The target was human SET domain-containing protein 9 (SETD9).

Target sequence: MPGRLLRGLWQRWRRYKYRFVPWIALNLSHNPRTLRYVPEESKDKVISDEDVLGTLLKVFQALFLNDFNKQSEILSMLPESVKSKYQDLLAVEHQGVKLLENRHQQQSTFKPEEILYKTLGFSVAQATSSLISAGKGVFVTKGLVPKGAVVSMYPGTVYQKYEPIFFQSIGNPFIFRCLDGVLIDGNDKGISKVVYRSCNGRDRLGPLKMSDSTWLTSEIHNPLAVGQYVNNCSNDRAANVCYQEFDVPAVFPIELKQYLPNIAYSYDKQSPLRCVVLVALRDINQGEELFSNYYTIVS

Starting minibinder: SKVRVTIEGSDVLKLLEIIDRAIEIAEELGGEVFVYIELSGDRAKVYIVVEGLSEEDAKRLAEEIRKIAEELGVKVEVKIKPEK

In silico complex, binder last:
């Protein structure tokens, strides 16, 4: 009986690449599995995809320009259509006269959270949650978050609903299930961390990274990429952010992809890269912790 | 040195134990780990690549992985290549 069941599950896995059927077949009573599942009404978007894109481009552009001295090598490897967007800055860098002014501008290289504040008028960071036993949470550290603002991004490896997320699901509380069954594994440890880094290394174009891997480290370059630590709402703490799904458009600037905290598990897929942003449901004051509304499936 | 590990089987828990041990040992030794997983029929095939190890540490990692796989009855292939 067990052998027949496992073979049937593997065959269905091949046809559908189901992620949950192997979960059921795995008798791991000491290794609980969790899955973040959003309510069906979450398909009603608070802001447009254009507004999400505009915000990400604005932030990523600011991060790119803040570190421009390190970006010139990357730009030299890109098509002229991309390099022409930065021609004035590249010309300044090649001129010796601007080296003297660069001493004054070296102190304009800001930390990523400062760039976020200068760009959006607020900053967020992970810290110990105000909830007992919740571990980490995400807080507004500076400024005021207006209703409808993109506050954070859910990082991680993106699996289409037919792709295998198998070993990564065991003992992993950071798997996020999109409404259509796409999964994002936001765990920054263990096999999840290694899989993300493997996909990042696979997709790299020389020095140009096709995703941000720094969310796996203590020095995050994209300060929005902390969404996996946003805790669930409760009776005592109403949700102040919601999840909103966003597919990265084909026209997304290639030089800015290095700040996307998501990467597709399958390199040869033609599907758009799925991202998930967190959007403010109300104005959120400095010092407040972020809380979202999701269900947890535990098995 | 570069260590390439391939494991294959239908017993997911045994494969996971090898994967977890390999990652743990490799990170302890300071290696950079890459993993890819394939599912086909009733079997899983896992590729683990560890870069940036000394020749001695690569041999230790390979020996430990082979030992764990043998104890669990899991088919394993381990190759060590000089630096890349």
């Amino acid at each position: 009986m067990p052998g027949r069941l496992l073979r049937g599950l593997w065959q269905r896995w091949r046809r559908y690449k189901y992620r949950f059927v192997p979960w059921i077949a795995l008798n791991l009573s000491h290794n609980p599995r969790t899955l973040r599942y959003v309510p069906e009404e979450s398909k009603d978007k608070v802001i447009s995809d254009e507004d999400v894109l505009g915000t990400l481009l604005k932030v990523f552009q600011a991060l790119f320009l803040n570190d421009f001295n390190k970006q010139s090598e990357i730009l030299s490897m890109l098509p002229e259509s991309v390099k022409s967007k930065y021609q004035d800055l590249l010309a300044v860098e090649h001129q010796g006269v601007k080296l003297l002014e660069n001493r004054h501008q070296q102190q304009s290289t800001f930390k990523p959270e400062e760039i976020l504040y200068k760009t959006l008028g607020f900053s967020v960071a992970q810290a110990t949650s105000s909830l007992i036993s919740a571990g980490k949470g995400v807080f507004v550290t500076k400024g005021l978050v207006p209703k409808g603002a993109v506050v954070s991004m859910y990082p991680g490896t993106v699996y289409q609903k037919y792709e295998p997320i198998f070993f990564q699901s065991i003992g992993n509380p950071f798997i996020f299930r999109c409404l259509d069954g796409v999964l994002i594994d936001g765990n920054d440890k263990g096999i999840s961390k290694v899989v993300y880094r493997s996909c990042n290394g696979r997709d790299r174009l020389g020095p140009l990274k096709m995703s941000d891997s720094t969310w796996l480290t203590s020095e995050i370059h994209n300060p929005l990429a902390v969404g996996q630590y946003v805790n669930n709402c409760s009776n005592d703490r109403a949700a102040n952010v919601c999840y909103q799904e966003f597919d990265v458009p084909a026209v997304f600037p290639i030089e800015l992809k290095q700040y996307l905290p998501n990467i597709a598990y399958s390199y040869d897929k033609q599907s758009p890269l799925r991202c998930v942003v967190l959007v403010a449901l109300r104005d959120i004051n400095q010092g407040e912790e972020l809380f979202s509304n999701y269900y947890t499936i535990v098995s | 040195s570069k260590v390439r590990v391939t494991i294959e089987g239908s017993d997911v828990l045994k494969l996971l134990e090898i994967i977890d041990r390999a990652i743990e040992i490799a990170e302890e030794l300071g290696g950079e780990v890459f993993v890819y997983i394939e599912l086909s029929g009733d079997r899983a095939k896992v590729y683990i690549v560890v870069e940036g190890l000394s020749e001695e540490d690569a041999k230790r990692l390979a020996e430990e992985i082979r030992k764990i796989a043998e104890e669990l009855g899991v088919k394993v292939e381990v190759k060590i290549k000089p630096e890349k």

The structures and the effect of each edit were inferred from a computational model, and none was measured.

The first design, D42G+A44Q, was about as likely to bind as the start, by the model. It removed a charge from a binder loop and put a polar side chain on strand 3. Neither sequence could be placed reliably on the target, so there were no contacts to compare. The start remained the parent.

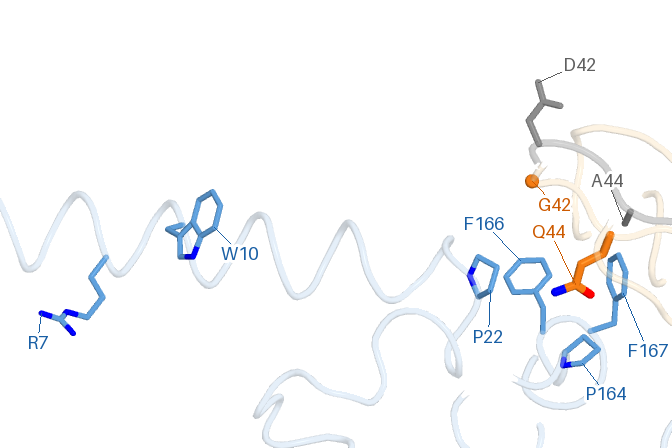
D42G+A44Q near target Pro164, Phe166 and Phe167, with old side chains in gray, new ones in orange and target residues in blue. Only one of the repeated predictions is pictured each time, with dashes for its possible hydrogen bonds; the text goes by what most predictions agree on, which may be fewer bonds.

L16R+A44W was strongly favored by the calculation and became the parent. The binder now had a defined position. On helix 1, Arg16 lay against target Phe167 and Ile170 and hydrogen-bonded to their backbone. On strand 3, Trp44 covered target Pro164, Phe166 and Phe167, a nonpolar patch that plausibly suited a broad ring better than alanine's methyl group. This design alone could not divide the credit between the edits.

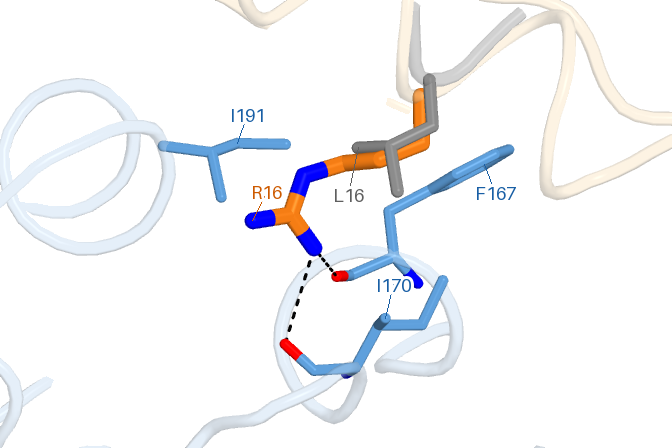
L16R beside target Phe167, Ile170 and Ile191.

F34V+V46F underperformed badly in silico and was dropped. On strand 2, Phe34 had rested on target Ser198, whereas valine only grazed Val194 and Ser198. On strand 3, Phe46 met target Phe167, as valine had. The binder shifted, gaining contacts with target Gly190, Pro2 and Gly3, but its Val35 lost a backbone hydrogen bond to Ser198, and its Arg16 and Ile19 came off Phe167 and Ile191, respectively. Crowding at 46, lost support at 34, or both may have unseated it.

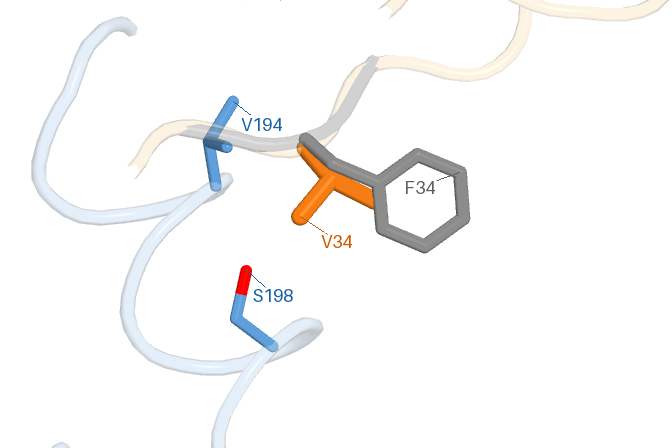
F34V near target Val194 and Ser198, with the old binder laid onto the new pose.

I23K+W44A was predicted to be severely damaging, and the parent stood. Ile23 on helix 1 had touched target Ile191 and Val194, while Trp44 had covered the patch around target Phe166. With a charge at one nonpolar site and the ring gone from the other, the model found no dependable arrangement for the complex. Either edit could have been responsible.

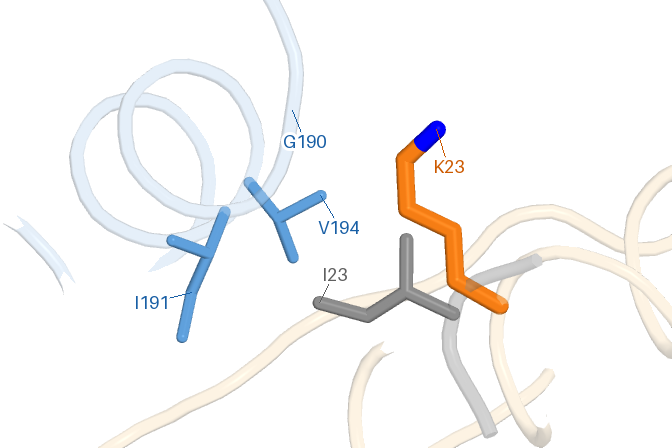
I23K with target Gly190, Ile191 and Val194.

R16L+V35M made little difference to the prediction and was not kept. Leu16 still lay against target Phe167 and Ile170, though without arginine's hydrogen bonds. On strand 2, Met35 preserved valine's contact with target Val194 and its backbone bond to Ser198. Binder Glu32 and Phe34 reached target Arg197, while binder Val46 left Phe167. Arginine's hydrogen bonds seemed dispensable, unless methionine was compensating.

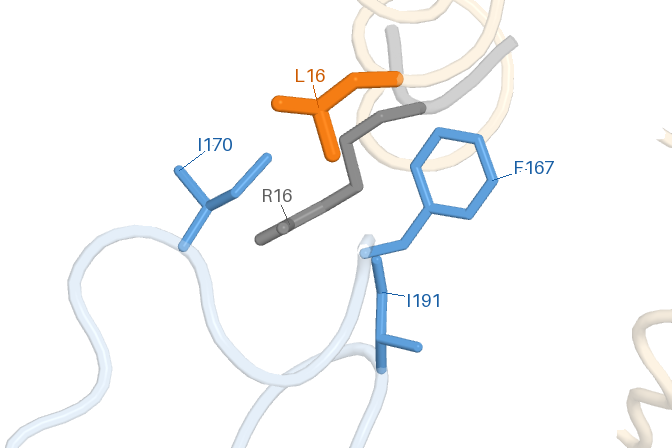
R16L beside target Phe167, Ile170 and Ile191.

V35M alone was also neutral in the calculation, leaving the parent unchanged. Methionine added a contact with target Ile191, and binder Asp42 made polar contacts with target Arg14 and Tyr18, but binder Phe34 and Val46 slipped off Ser198 and Phe167, respectively. With methionine at 35, leucine and arginine at 16 thus fared alike, which suggested that Trp44 had supplied most of the earlier large gain.

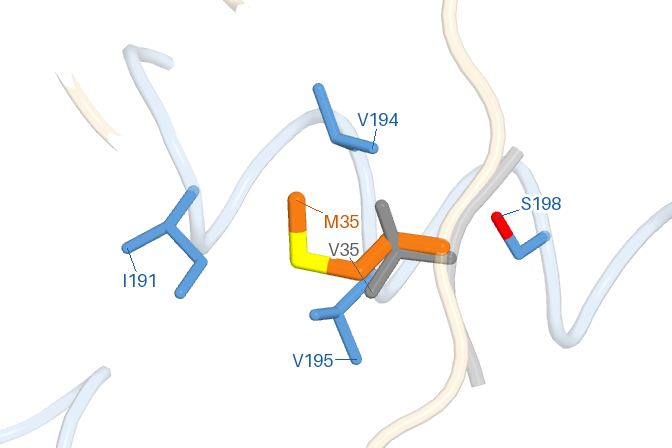
V35M among target Ile191, Val194, Val195 and Ser198.

V12I+V35I outperformed the parent in silico and replaced it. On helix 1, Val12 had touched target Phe167, and isoleucine reached Phe166 too. Ile35 kept the backbone bond to target Ser198 and extended its contacts from Val194 to Ile191 and Val195. Slightly larger branched side chains probably filled these nonpolar surfaces better, although neither edit was tested alone.

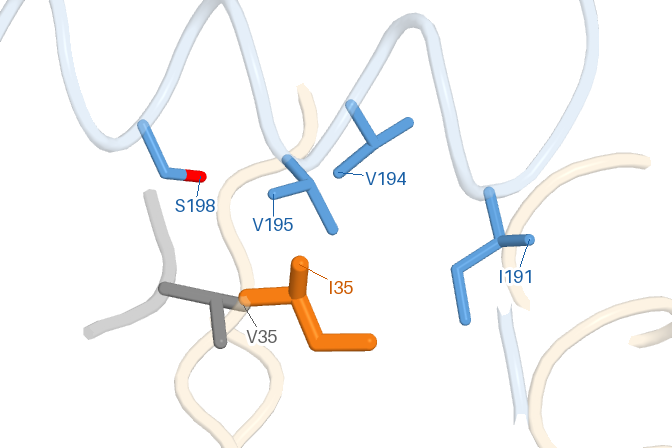
V35I among target Ile191, Val194, Val195 and Ser198.

W44Y was predicted to be tolerated, with no advantage, so Trp44 stayed. Tyrosine retained target Phe166 and Phe167 but gave up Pro164, while binder Ser10 gained hydrogen bonds to the backbone of target Tyr18 and Arg19. Either aromatic ring appeared sufficient to cover the phenylalanines.

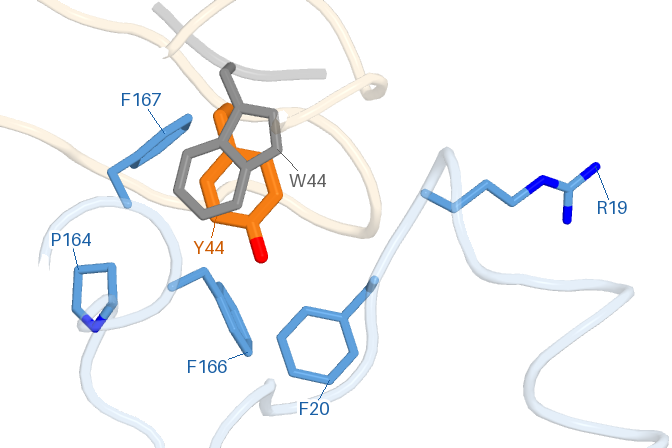
W44Y with target Arg19, Phe20, Pro164, Phe166 and Phe167.

With F34D, the design was less likely to bind, by the model, and was set aside. Aspartate offered target Ser198 a hydrogen bond in place of the ring's surface. Binder Glu27 and Asp42 formed salt bridges with target Lys193 and Lys17, respectively, but binder Arg16 no longer leaned on Ile170. The new polar contacts may not have repaid the loss of the ring and the cost of drawing a carboxylate out of water.

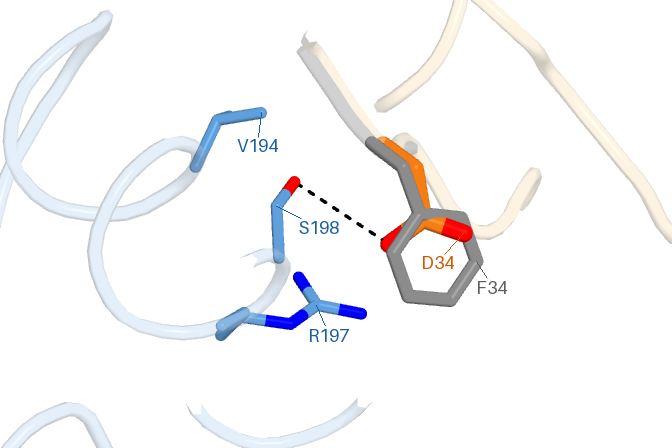
F34D near target Val194, Arg197 and Ser198.

V33D was expected neither to help nor to hurt, and was not carried forward. Like valine, this strand 2 aspartate touched target Val194, and it added a salt bridge and a backbone hydrogen bond to Arg197. The binder moved, picking up target Phe20, Gly190 and Lys193, while its Ile12 lost Phe166 and its Arg16 lost Phe167. The gains and losses apparently cancelled.

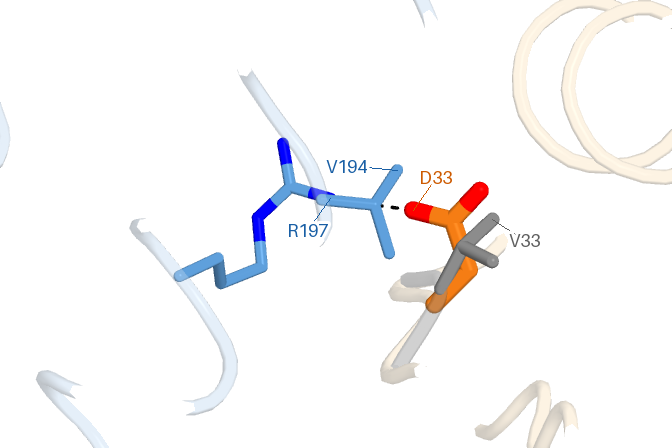
V33D by target Val194 and Arg197, with the old binder laid onto the new pose.

The calculation slightly favored F34Y, which became the parent. Tyrosine kept the ring against target Ser198 and also met Arg197, and binder Glu27 formed a salt bridge with target Lys193. A ring with a polar tip may suit this more polar edge of the site, though the margin was small.

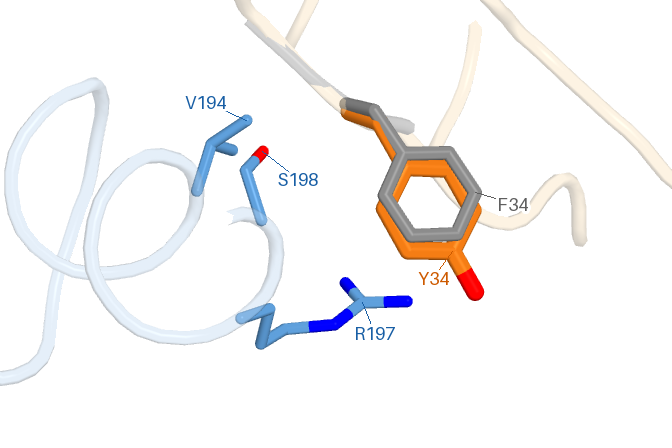
F34Y near target Val194, Arg197 and Ser198.

Y36A came out level with the parent in silico and was not adopted. Tyr36 on strand 2 had only brushed target Ser198, and alanine made no consistent contact. Elsewhere, binder Ile23, Glu32 and Ile37 reached target Gly190, Arg197 and Phe166, respectively, while binder Leu13 lost Leu26. The ring at 36 seemed to contribute little.

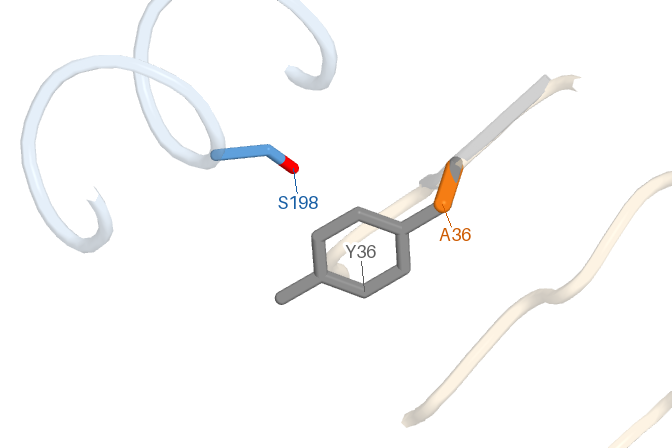
Y36A beside target Ser198.

Y36W left the prediction essentially unchanged, so Tyr36 remained. Tryptophan merely skimmed target Ser198, as tyrosine had. Binder Val33 and Ile37 gained backbone hydrogen bonds to target Arg197 and Tyr265, while the contacts with target Leu26 and Lys193 disappeared. Tolerance of both small and large side chains suggested that position 36 was peripheral.

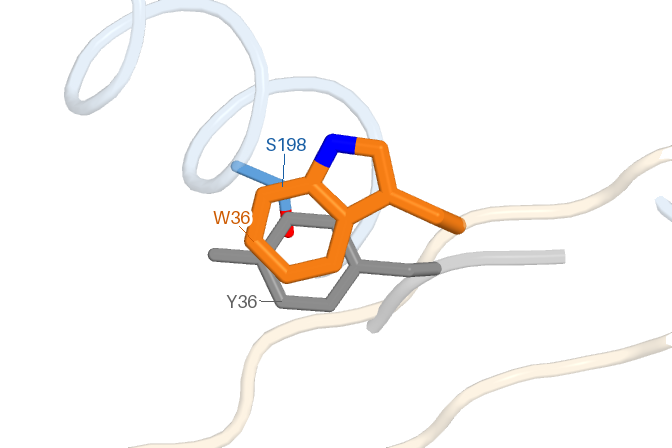
Y36W beside target Ser198.

V33Y was heavily disfavored by the calculation and was discarded. Val33 had sat against target Val194, but with tyrosine the binder could no longer be positioned with confidence, leaving no contacts to explain the result. Since the compact aspartate had been tolerated, excess bulk was a plausible cause.

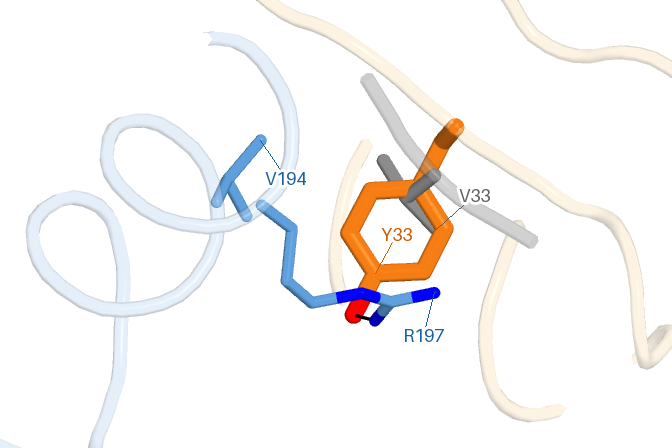
V33Y by target Val194 and Arg197.

The best design overall was V12I+L16R+F34Y+V35I+A44W. It had a confidently predicted interface and was far more likely to bind than the start, by the model.

Final sequence: SKVRVTIEGSDILKLREIIDRAIEIAEELGGEVYIYIELSGDRWKVYIVVEGLSEEDAKRLAEEIRKIAEELGVKVEVKIKPEK

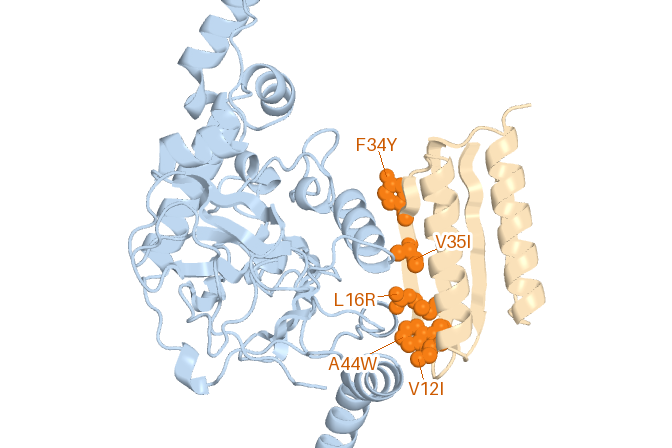
The final complex, with the target in pale blue, the binder in pale orange and the side chains that differ from the start as orange spheres.

Taken together, the predictions favored nonpolar cover for two target patches. Around target Phe166 and Phe167, they favored an aromatic residue at binder position 44, either tryptophan or tyrosine, accompanied by Ile12, Leu15, Ile19, Ile37 and Val46. Arginine or leucine served at 16. Along the target helix bearing Ile191, Val194 and Val195, the best design used Ile23, a compact Val33 and Ile35, whose backbone bonded to target Ser198. The isoleucines at 12 and 35 were favored as a pair. Beside target Arg197 and Ser198, the model preferred a ring at binder position 34, narrowly tyrosine, and it was indifferent to the edits at 36.

The predictions argued against a bulky ring at 33, aspartate at 34, shrinking 34 while enlarging 46, and charging 23 while removing the ring at 44. Extra salt bridges and hydrogen bonds were no reliable sign of a better design, and the clear predicted gains came with fuller cover of the target's nonpolar surface.